Mutating a minibinder against the flagellar protein FliJ

The binder covered a largely helical surface of FliJ from Robiginitomaculum sp. Near the target's N-terminus, this surface offered a hydrophobic strip of valine, isoleucine and leucine side chains, with an aspartate at one end and an arginine beyond the other. A helical stretch near the C-terminus added lysines and further nonpolar groups.

Target sequence: MKDVLHILELLKRQAEAALALRTKRKVDALAYIEQIKVNIIEMGQQQAGRLDGHIYEQWCNHQRFAMAQIQESLPVLDEDIRTFFTKLEIVQAKVTAAEALAAKQHREAVLKAEGVEEDAMLELSLLRRAAQY

Starting binder, 81 residues: MTEKEIRKIARKFKKDLIKQFKETKEFDSSKVKYPYQFAILEDGSVVLYINGEPLPGSEKEAQEIAERILDIALDLLLEAK

Folding the sequences together gives this model.
């Protein structure tokens, strides 16, 4: 049972790392979208008399295209996060079951050892009584 | 691959799973020591090798089958106490 628990704990650690990586990817993607929005606003405020309006609009179109591509990836990333969260839940349930079985097996071993010791003490007592005769 | 075939592979894989884990401390696909050998990739994906060859089909289908086999093998070990 100890060996199965070690395997399950390894699988749990790897599932946690996989989920954390994907969660970070989502956080970074959302932050990048917000940065693009800020850049468009700040550059527009600076445009007053500095840049050719055609050049600024071309640049904005490239920014909007980049943002749209990131936005299109979010549903796939959300599905990945859901998938690995489910995998982590399944592994955790097996860890819990393995821990319960290990605890049960330990209690049964202790009770058996106590019974063997009690039987040995009783036998010794009976032999002492028999030897008096 | 059918559910019956998957369970048959899982019962065979179960026999070597603990030995495989003890010998490497982690799953290592670079060495073929067992007929049914698992690896867990850095992205958390599970890969099964049968005599050094990956499962046939698309990468996604192979990974789903491999995960199912590992799940069943671990459940069988827990049931065996």
């Amino acid at each position: 049972m100890k060996d199965v628990l070690h395997i399950l704990e390894l699988l749990k650690r790897q599932a946690e790392a996989a989920l954390a990586l994907r969660t970070k990817r989502k956080v970074d993607a959302l932050a990048y979208i917000e940065q693009i929005k800020v850049n468009i606003i700040e550059m527009g405020q600076q445009q007053a008399g500095r840049l050719d309006g055609h050049i600024y609009e071309q640049w904005c179109n490239h920014q909007r295209f980049a943002m749209a591509q990131i936005q299109e990836s979010l549903p796939v990333l959300d599905e990945d996060i859901r998938t690995f969260f489910t995998k982590l839940e399944i592994v955790q349930a097996k860890v819990t079951a393995a821990e319960a079985l290990a605890a049960k097996q330990h209690r049964e071993a202790v009770l058996k050892a106590e019974g063997v010791e009690e039987d040995a003490m009783l036998e010794l007592s009976l032999l002492r009584r028999a030897a008096q005769y | 691959m059918t559910e019956k075939e998957i369970r048959k592979i899982a019962r065979k894989f179960k026999k070597d799973l603990i030995k495989q884990f003890k010998e490497t401390k982690e799953f290592d696909s670079s060495k073929v020591k067992y007929p049914y050998q698992f690896a867990i990739l850095e992205d958390g994906s599970v890969v099964l090798y049968i005599n050094g060859e990956p499962l046939p089909g698309s990468e996604k289908e192979a990974q789903e089958i491999a995960e199912r086999i590992l799940d069943i093998a671990l459940d069988l070990l827990l049931e065996a106490k």

Structures and outcomes alike were computed, so every verdict here came from prediction rather than an assay. Each variant was compared with the parent sequence, meaning the best design up to that point. Mutated residues always belong to the binder, and the partners they touched belong to the target.

1. The first variant combined p.Asp43Lys, p.Asp71Gln and p.Leu74Asn. The backbone of loop residue Asp43 had hydrogen-bonded to target Arg22, while in helix 2 Asp71 grazed Ile90 and Lys94 and Leu74 rested against Leu8. The modelled interface deteriorated sharply, and the binder could not be reliably placed. A positive charge near arginine and a polar amide against leucine were both plausible liabilities.

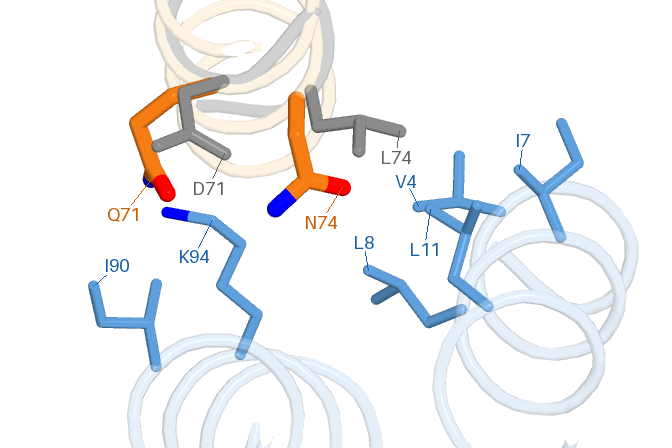
Mutations p.Leu74Asn and p.Asp71Gln, laid onto the parent's pose near target Leu8, Ile90 and Lys94, with old side chains gray, new ones orange and target residues blue. Dashes in these pictures mark polar contacts in a single prediction; the description keeps to bonds found in a majority of the models.

2. Next came p.Phe21His, p.Lys22Leu, p.Leu78Lys and p.Lys81Met. In helix 1, Phe21 had covered His6, Ile7 and Leu10, and Lys22 formed a salt bridge with Asp3. Leu78 in helix 2 touched Val4 and Ala98, and the backbone of terminal Lys81 bonded to Gln105. This variant ranked far lower, with no trustworthy pose. Removing an ion pair while making two hydrophobic contacts polar probably cost too much.

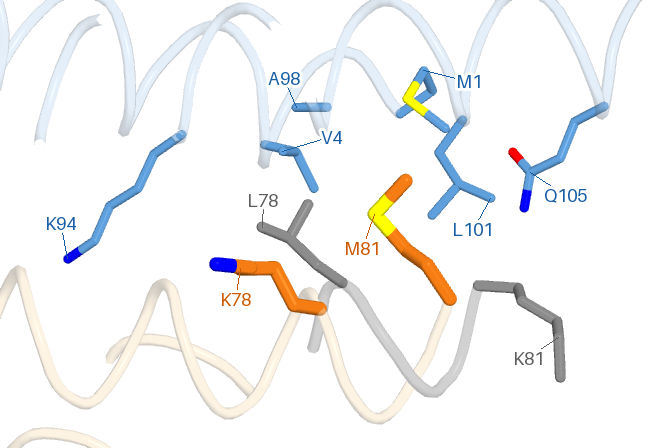
Mutations p.Leu78Lys and p.Lys81Met beside target Val4, Ala98 and Gln105.

3. This variant carried p.Glu26Phe, p.Asp43Val, p.Leu74Tyr and p.Lys81Leu. Loop residue Glu26 had no steady partner, whereas Asp43, Leu74 and Lys81 met Arg22, Leu8 and Gln105, respectively. The predicted loss was large and the binding geometry uncertain. Tyrosine may have been too bulky against Leu8, though any of the four mutations could have contributed.

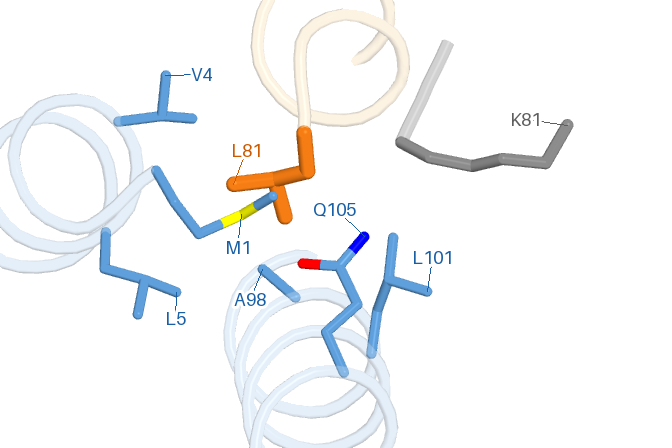
Mutation p.Lys81Leu near target Met1, Leu101 and Gln105.

4. Here the mutations were p.Phe21Tyr, p.Glu26Asp, p.Ala39Val and p.Asp71Asn. Phe21 had lain across His6, Ile7 and Leu10, Asp71 brushed Ile90 and Lys94, and neither Glu26 nor Ala39 in strand 1 had a lasting contact. The modelled interface improved, and all four were carried forward. Tyr21 kept the ring's partners, Asp26 grazed Leu10, and Val39 stayed out of contact. Asn71 settled against Lys94, and binder Glu67 added packing against Lys87. A closer fit of helix 2 to these lysines may have helped, but no mutation was isolated.

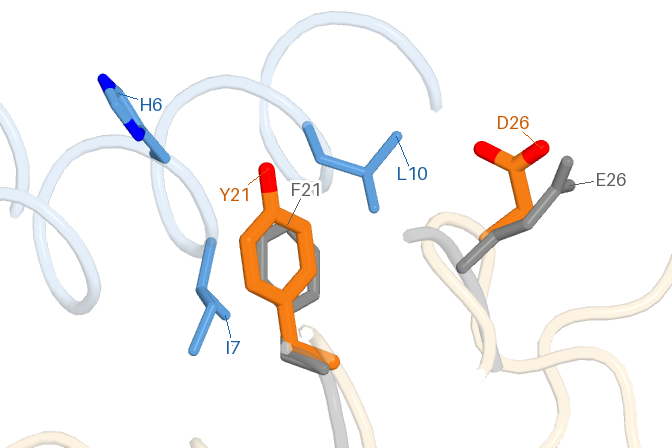
Mutations p.Phe21Tyr and p.Glu26Asp beside target His6, Ile7 and Leu10.

5. The parent sequence received p.Tyr21Lys, p.Glu67Asp and p.Asp75Glu. Tyr21 had covered His6, Ile7 and Leu10, while Glu67 and Asp75 in helix 2 formed salt bridges with Lys87 and Lys94, respectively. The set was predicted to destabilize the complex severely, leaving its arrangement unresolved. Lysine was probably a poor substitute for the ring, and the acid swaps, although they conserved charge, altered each side chain's reach.

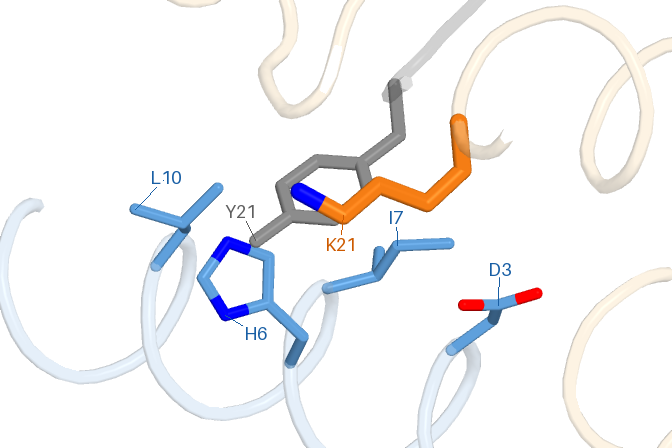
Mutation p.Tyr21Lys near target His6, Ile7 and Leu10.

6. Mutations p.Ser45Ile and p.Asn71Lys replaced a strand 2 serine that skimmed Phe84 and the asparagine resting on Lys94. The variant ranked lower. Ile45 made glancing contact with target Arg22, and Lys71 still touched Lys94 but brought a like charge close to it. Binder Asp26 gained packing against Leu10, while binder Leu74 lost Leu8. Repulsion between the lysines was a likely contributor.

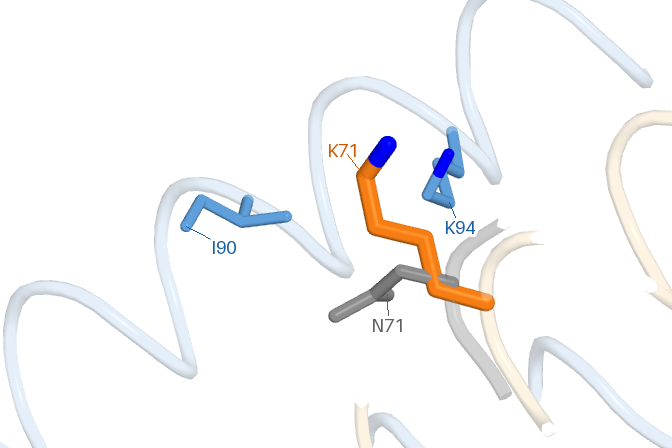
Mutation p.Asn71Lys beside target Ile90 and Lys94.

7. This round introduced p.Ile40Thr, p.Leu78Trp and p.Lys81Ser. Ile40 in strand 1 had contacted Leu11 and Gln14, Leu78 nestled among Met1, Val4 and Ala98, and Lys81 leaned on Leu101. A large predicted loss followed, with no dependable placement. Threonine offered less nonpolar surface, and tryptophan may have overfilled the space that leucine occupied.

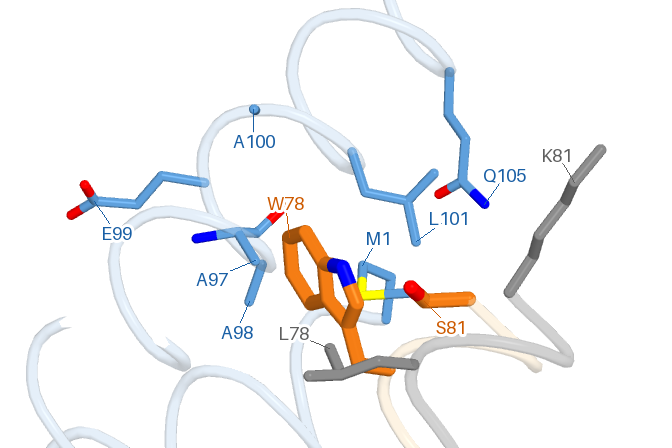
Mutations p.Leu78Trp and p.Lys81Ser, laid onto the parent's pose near target Met1, Ala98 and Leu101.

8. Mutations p.Ile18Met, p.Tyr21Phe, p.Asn71Lys and p.Lys81Glu were made together. Ile18 in helix 1 had touched Asp3, Tyr21 the patch around Ile7, Asn71 Lys94, and Lys81 Leu101. The modelled interface deteriorated greatly and no reliable pose emerged. Phenylalanine had been accommodated in the starting binder, so suspicion fell more on the other mutations, including the renewed positive charge beside Lys94.

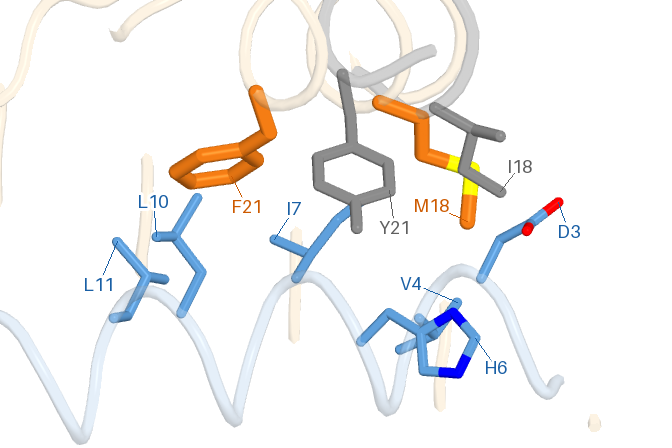
Mutations p.Tyr21Phe and p.Ile18Met, laid onto the parent's pose near target Asp3, His6, Ile7 and Leu10.

9. The next variant comprised p.Phe27His, p.Asp43Glu, p.Gly44Arg and p.Leu78Phe. Loop residue Phe27 had pressed against Ile7 and Leu10, Asp43 bonded through its backbone to target Arg22, Gly44 in strand 2 skirted Ala18 and Phe84, and Leu78 met Met1, Val4 and Ala98. It ranked much lower, and its docking was uncertain. Histidine may have been too polar for the strip, and arginine or phenylalanine too large for their new sites.

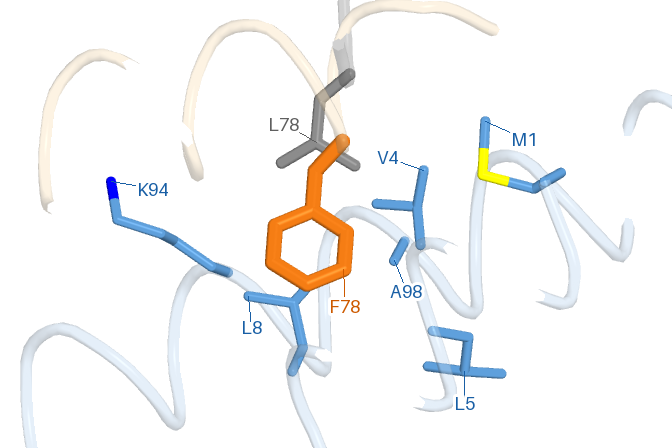
Mutation p.Leu78Phe, laid onto the parent's pose near target Met1, Val4 and Ala98.

10. With p.Lys22His and p.Leu70Phe, the variant altered the salt-bridge partner of Asp3 and a helix 2 leucine that contacted Leu11. The pair was predicted to destabilize the complex strongly, and the model could not settle on a pose. Histidine, shorter than lysine and mostly uncharged, probably could not sustain the bridge, while phenylalanine may have crowded Leu11.

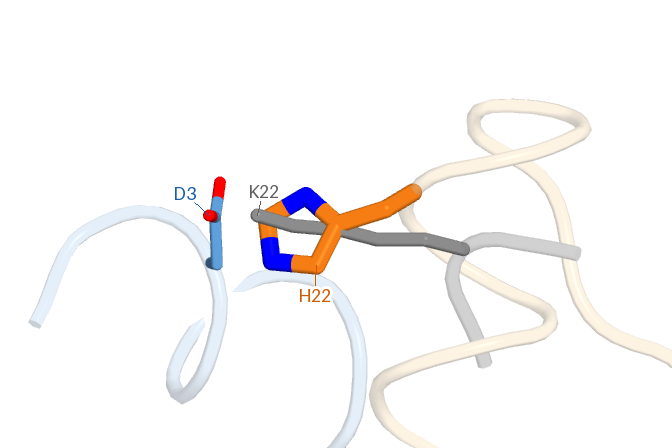
Mutation p.Lys22His beside target Asp3.

11. Mutations p.Tyr21Trp, p.Phe27His, p.Leu70Pro and p.Leu74Ala all fell along the hydrophobic strip. Tyr21 and Phe27 had shared Ile7 and Leu10, Leu70 touched Leu11, and Leu74 reached Leu8 and Lys94. The result was a heavy predicted loss without a credible pose. Proline tends to disrupt helices and alanine removes most of leucine's packing surface, so the altered rings were not necessarily responsible.

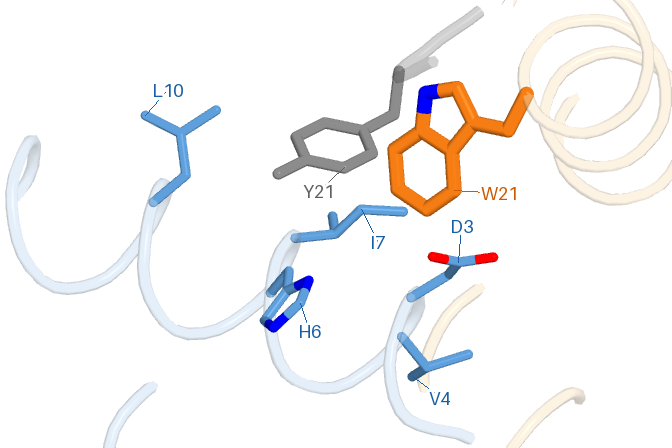
Mutation p.Tyr21Trp, laid onto the parent's pose near target His6, Ile7 and Leu10.

12. This variant paired p.Val32Glu, at a loop position with no steady partner, and p.Lys81Gln, where lysine had rested on Leu101. It ranked higher and became the parent sequence. Glu32 stayed out of contact, but Gln81 lay against Met1 and hydrogen-bonded to its backbone, and binder Leu74 gained Leu11. A neutral amide able to engage the target's N-terminus was the more evident explanation, although an indirect effect of Glu32 remained possible.

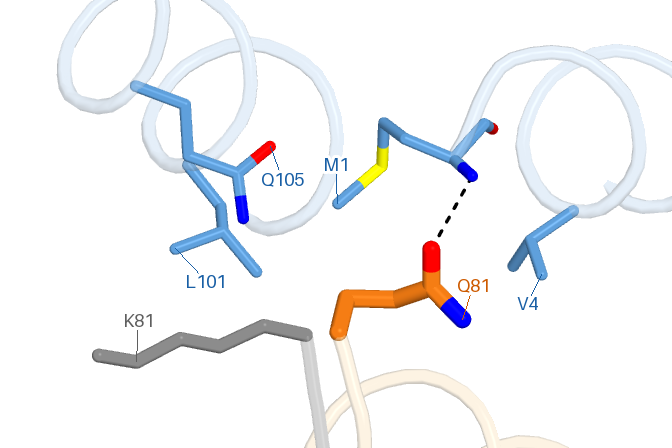
Mutation p.Lys81Gln near target Met1, Leu101 and Gln105.

13. Three adjacent loop mutations, p.Lys25Arg, p.Asp26Gly and p.Phe27Leu, accompanied p.Gln81Met. Lys25 had grazed Leu10, the Asp26 backbone bonded to Gln14, Phe27 contacted Leu10, and Gln81 bonded to Met1. The modelled interface deteriorated. Arg25 had no steady partner, Gly26 only brushed Leu10, and Leu27 merely skimmed Ile7, Leu10 and Leu11. Met81 touched Met1 and Leu101 without the hydrogen bond. Binder Tyr21, Leu74 and Leu78 also lost Leu10, Leu11 and Leu8, respectively, suggesting looser coverage of the whole strip.

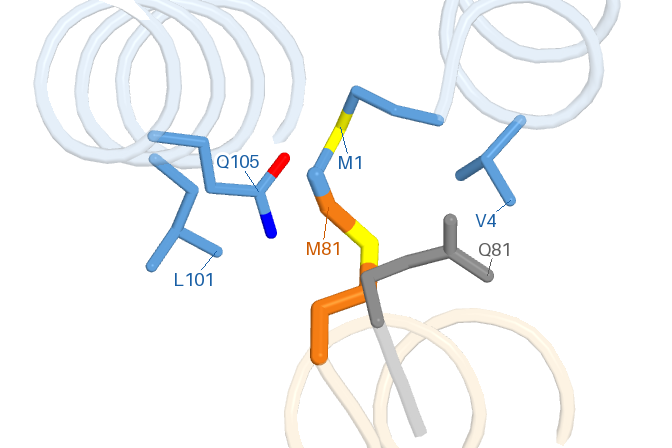
Mutation p.Gln81Met near target Met1 and Leu101.

14. The set p.Lys25Leu, p.Asp26Gly, p.Ile40Ala and p.Gln81Phe followed. Lys25 had lightly touched Leu10, the Asp26 backbone bonded to Gln14, Ile40 contacted Leu11 and Gln14, and Gln81 engaged Met1. The variant ranked far below the parent sequence and could not be placed with confidence. Alanine may have left a gap at position 40, and the phenylalanine side chain could not replace glutamine's hydrogen bond.

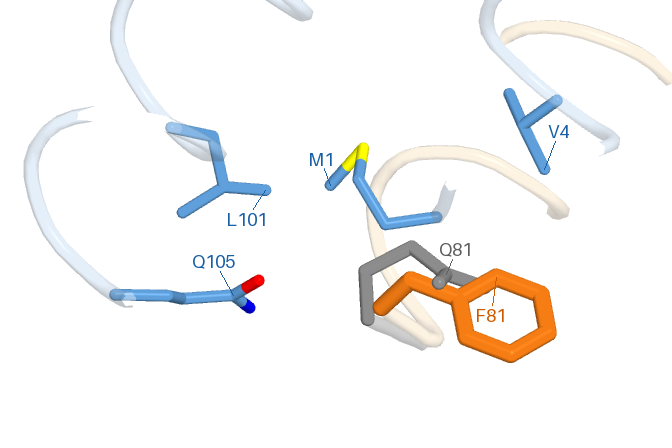
Mutation p.Gln81Phe, laid onto the parent's pose near target Met1, Val4 and Leu101.

15. Mutations p.Glu67Gln and p.Asp75Leu neutralized the helix 2 acids that had paired with Lys87 and Lys94. The predicted loss was severe, and the pose became unreliable. Neither replacement could form a salt bridge, which suggested that at least one of these ion pairs was important for positioning the helix.

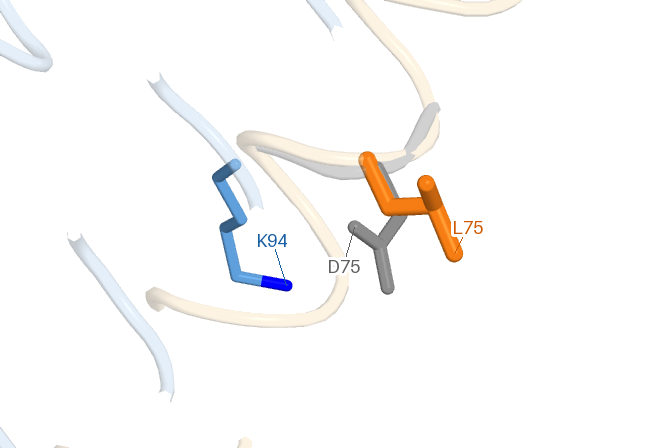
Mutation p.Asp75Leu, laid onto the parent's pose beside target Lys94.

16. Here p.Lys8Glu changed a helix 1 residue with no steady partner, and p.Asp26Gly changed the residue whose backbone bonded to Gln14. The ranking was essentially unchanged, and the parent sequence was retained. Glu8 remained out of contact, Gly26 grazed Leu10 without the bond, and binder Leu17 gained Ile7. The bond to Gln14 thus appeared dispensable, or was compensated, making Gly26 an unlikely sole cause of the losses in variants 13 and 14.

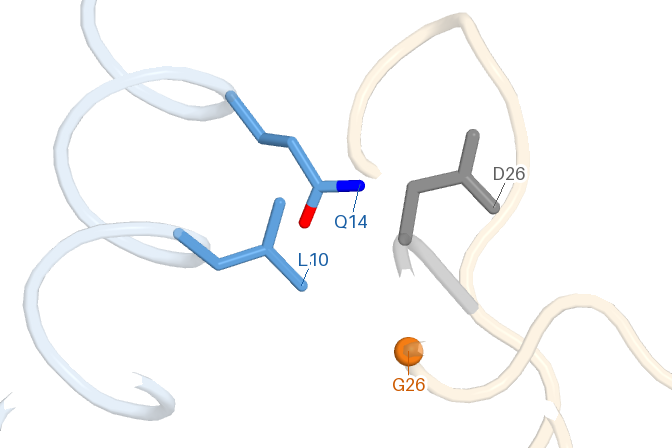
Mutation p.Asp26Gly near target Leu10 and Gln14.

17. This variant combined p.Lys22Arg, p.Phe38Leu and p.Ser45Thr. Lys22 had formed a salt bridge with Asp3, while strand residues Phe38 and Ser45 had no steady partner in this parent. The mutations were predicted to stabilize the complex and were all kept. Binder Arg22 retained the bridge and also packed against Asp3, whereas Leu38 and Thr45 stayed out of contact. Binder Phe27 gained Leu11, and binder Ile18 lost Asp3. Arginine's broad charged group may have suited the carboxylate better, though the strand mutations could have helped indirectly.

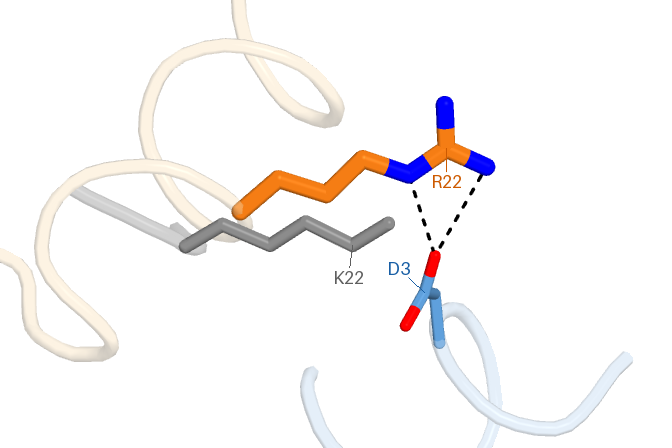
Mutation p.Lys22Arg beside target Asp3.

18. Mutations p.Lys8Glu and p.Phe13Leu in helix 1, with p.Ser30Tyr in a loop, replaced residues lacking any steady target contact. There was no appreciable predicted gain or loss, so the parent sequence stood. The new side chains also stayed clear of the target, which probably explained the tolerance. Elsewhere, binder Gln81 gained Val4 and binder Leu70 lost Leu11.

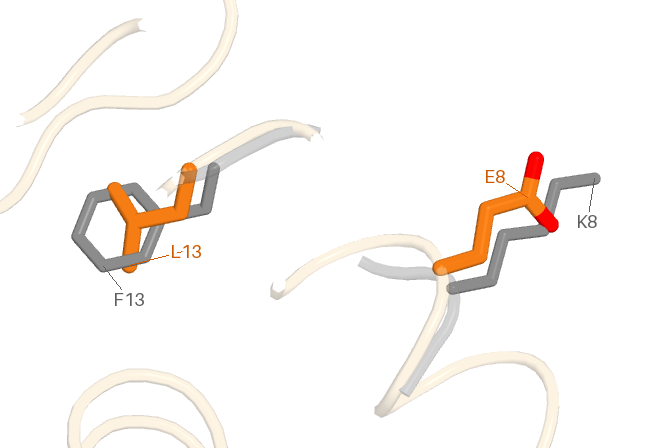
Mutations p.Lys8Glu and p.Phe13Leu, with no target residue close enough to be drawn.

19. Mutations p.Leu78Lys and p.Gln81Phe altered the binder's C-terminal end. Leu78 had sat among Val4, Leu8, Lys94 and Ala98, while Gln81 touched Met1 and Leu101 and hydrogen-bonded to Met1 and Gln105. The modelled interface deteriorated drastically, leaving no convincing pose. Lysine probably suited neither the nonpolar site nor nearby Lys94. Each mutation had appeared in an earlier large loss, but neither was tested alone.

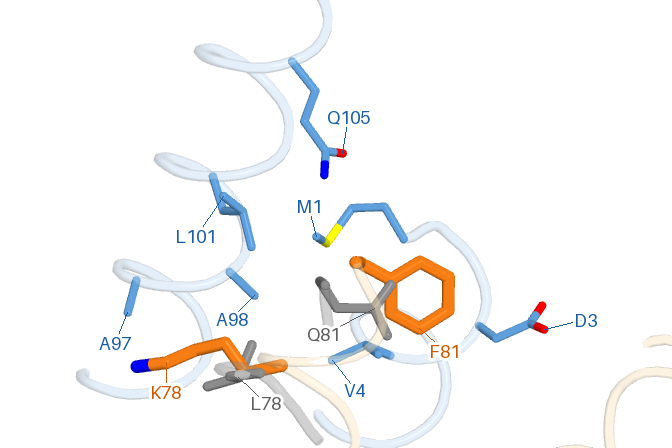
Mutations p.Gln81Phe and p.Leu78Lys near target Met1, Val4, Ala98 and Leu101.

The best design overall was variant 17, which accumulated the mutations of variants 4, 12 and 17. It ranked far higher than the starting binder, and its interface was predicted with confidence.

Final binder sequence: MTEKEIRKIARKFKKDLIKQYRETKDFDSSKEKYPYQLVILEDGTVVLYINGEPLPGSEKEAQEIAERILNIALDLLLEAQ

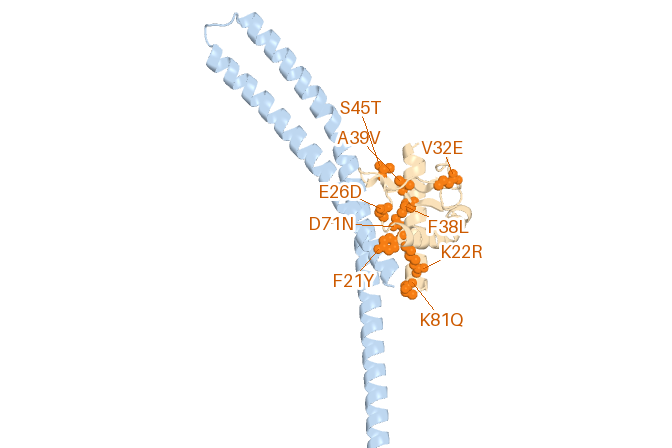
The whole final complex, with the target pale blue, the binder pale orange and side chains that differ from the start as orange spheres.

The predictions favored nonpolar coverage of the target's N-terminal strip. Binder positions 21 and 27 suited tyrosine and phenylalanine over Ile7 and Leu10, while leucines at 70, 74, 77 and 78 covered Val4, Leu8 and Leu11, with Leu78 also reaching Ala98. Isoleucine was favored at binder position 40, against target Gln14.

Around that core, the predictions favored complementary polar groups: binder Arg22 for target Asp3, binder Asp43 for target Arg22, and binder Glu67 and Asp75 for target Lys87 and Lys94. Neutral amides suited binder position 71, against target Lys94, and position 81, at target Met1.

Because mutations always came in groups, these preferences remained inferences. The predictions argued against polar or charged replacements over the strip, bulky rings or small residues in place of the contacting leucines, proline in helix 2, loss of the salt bridges, and positive charge beside target Lys94.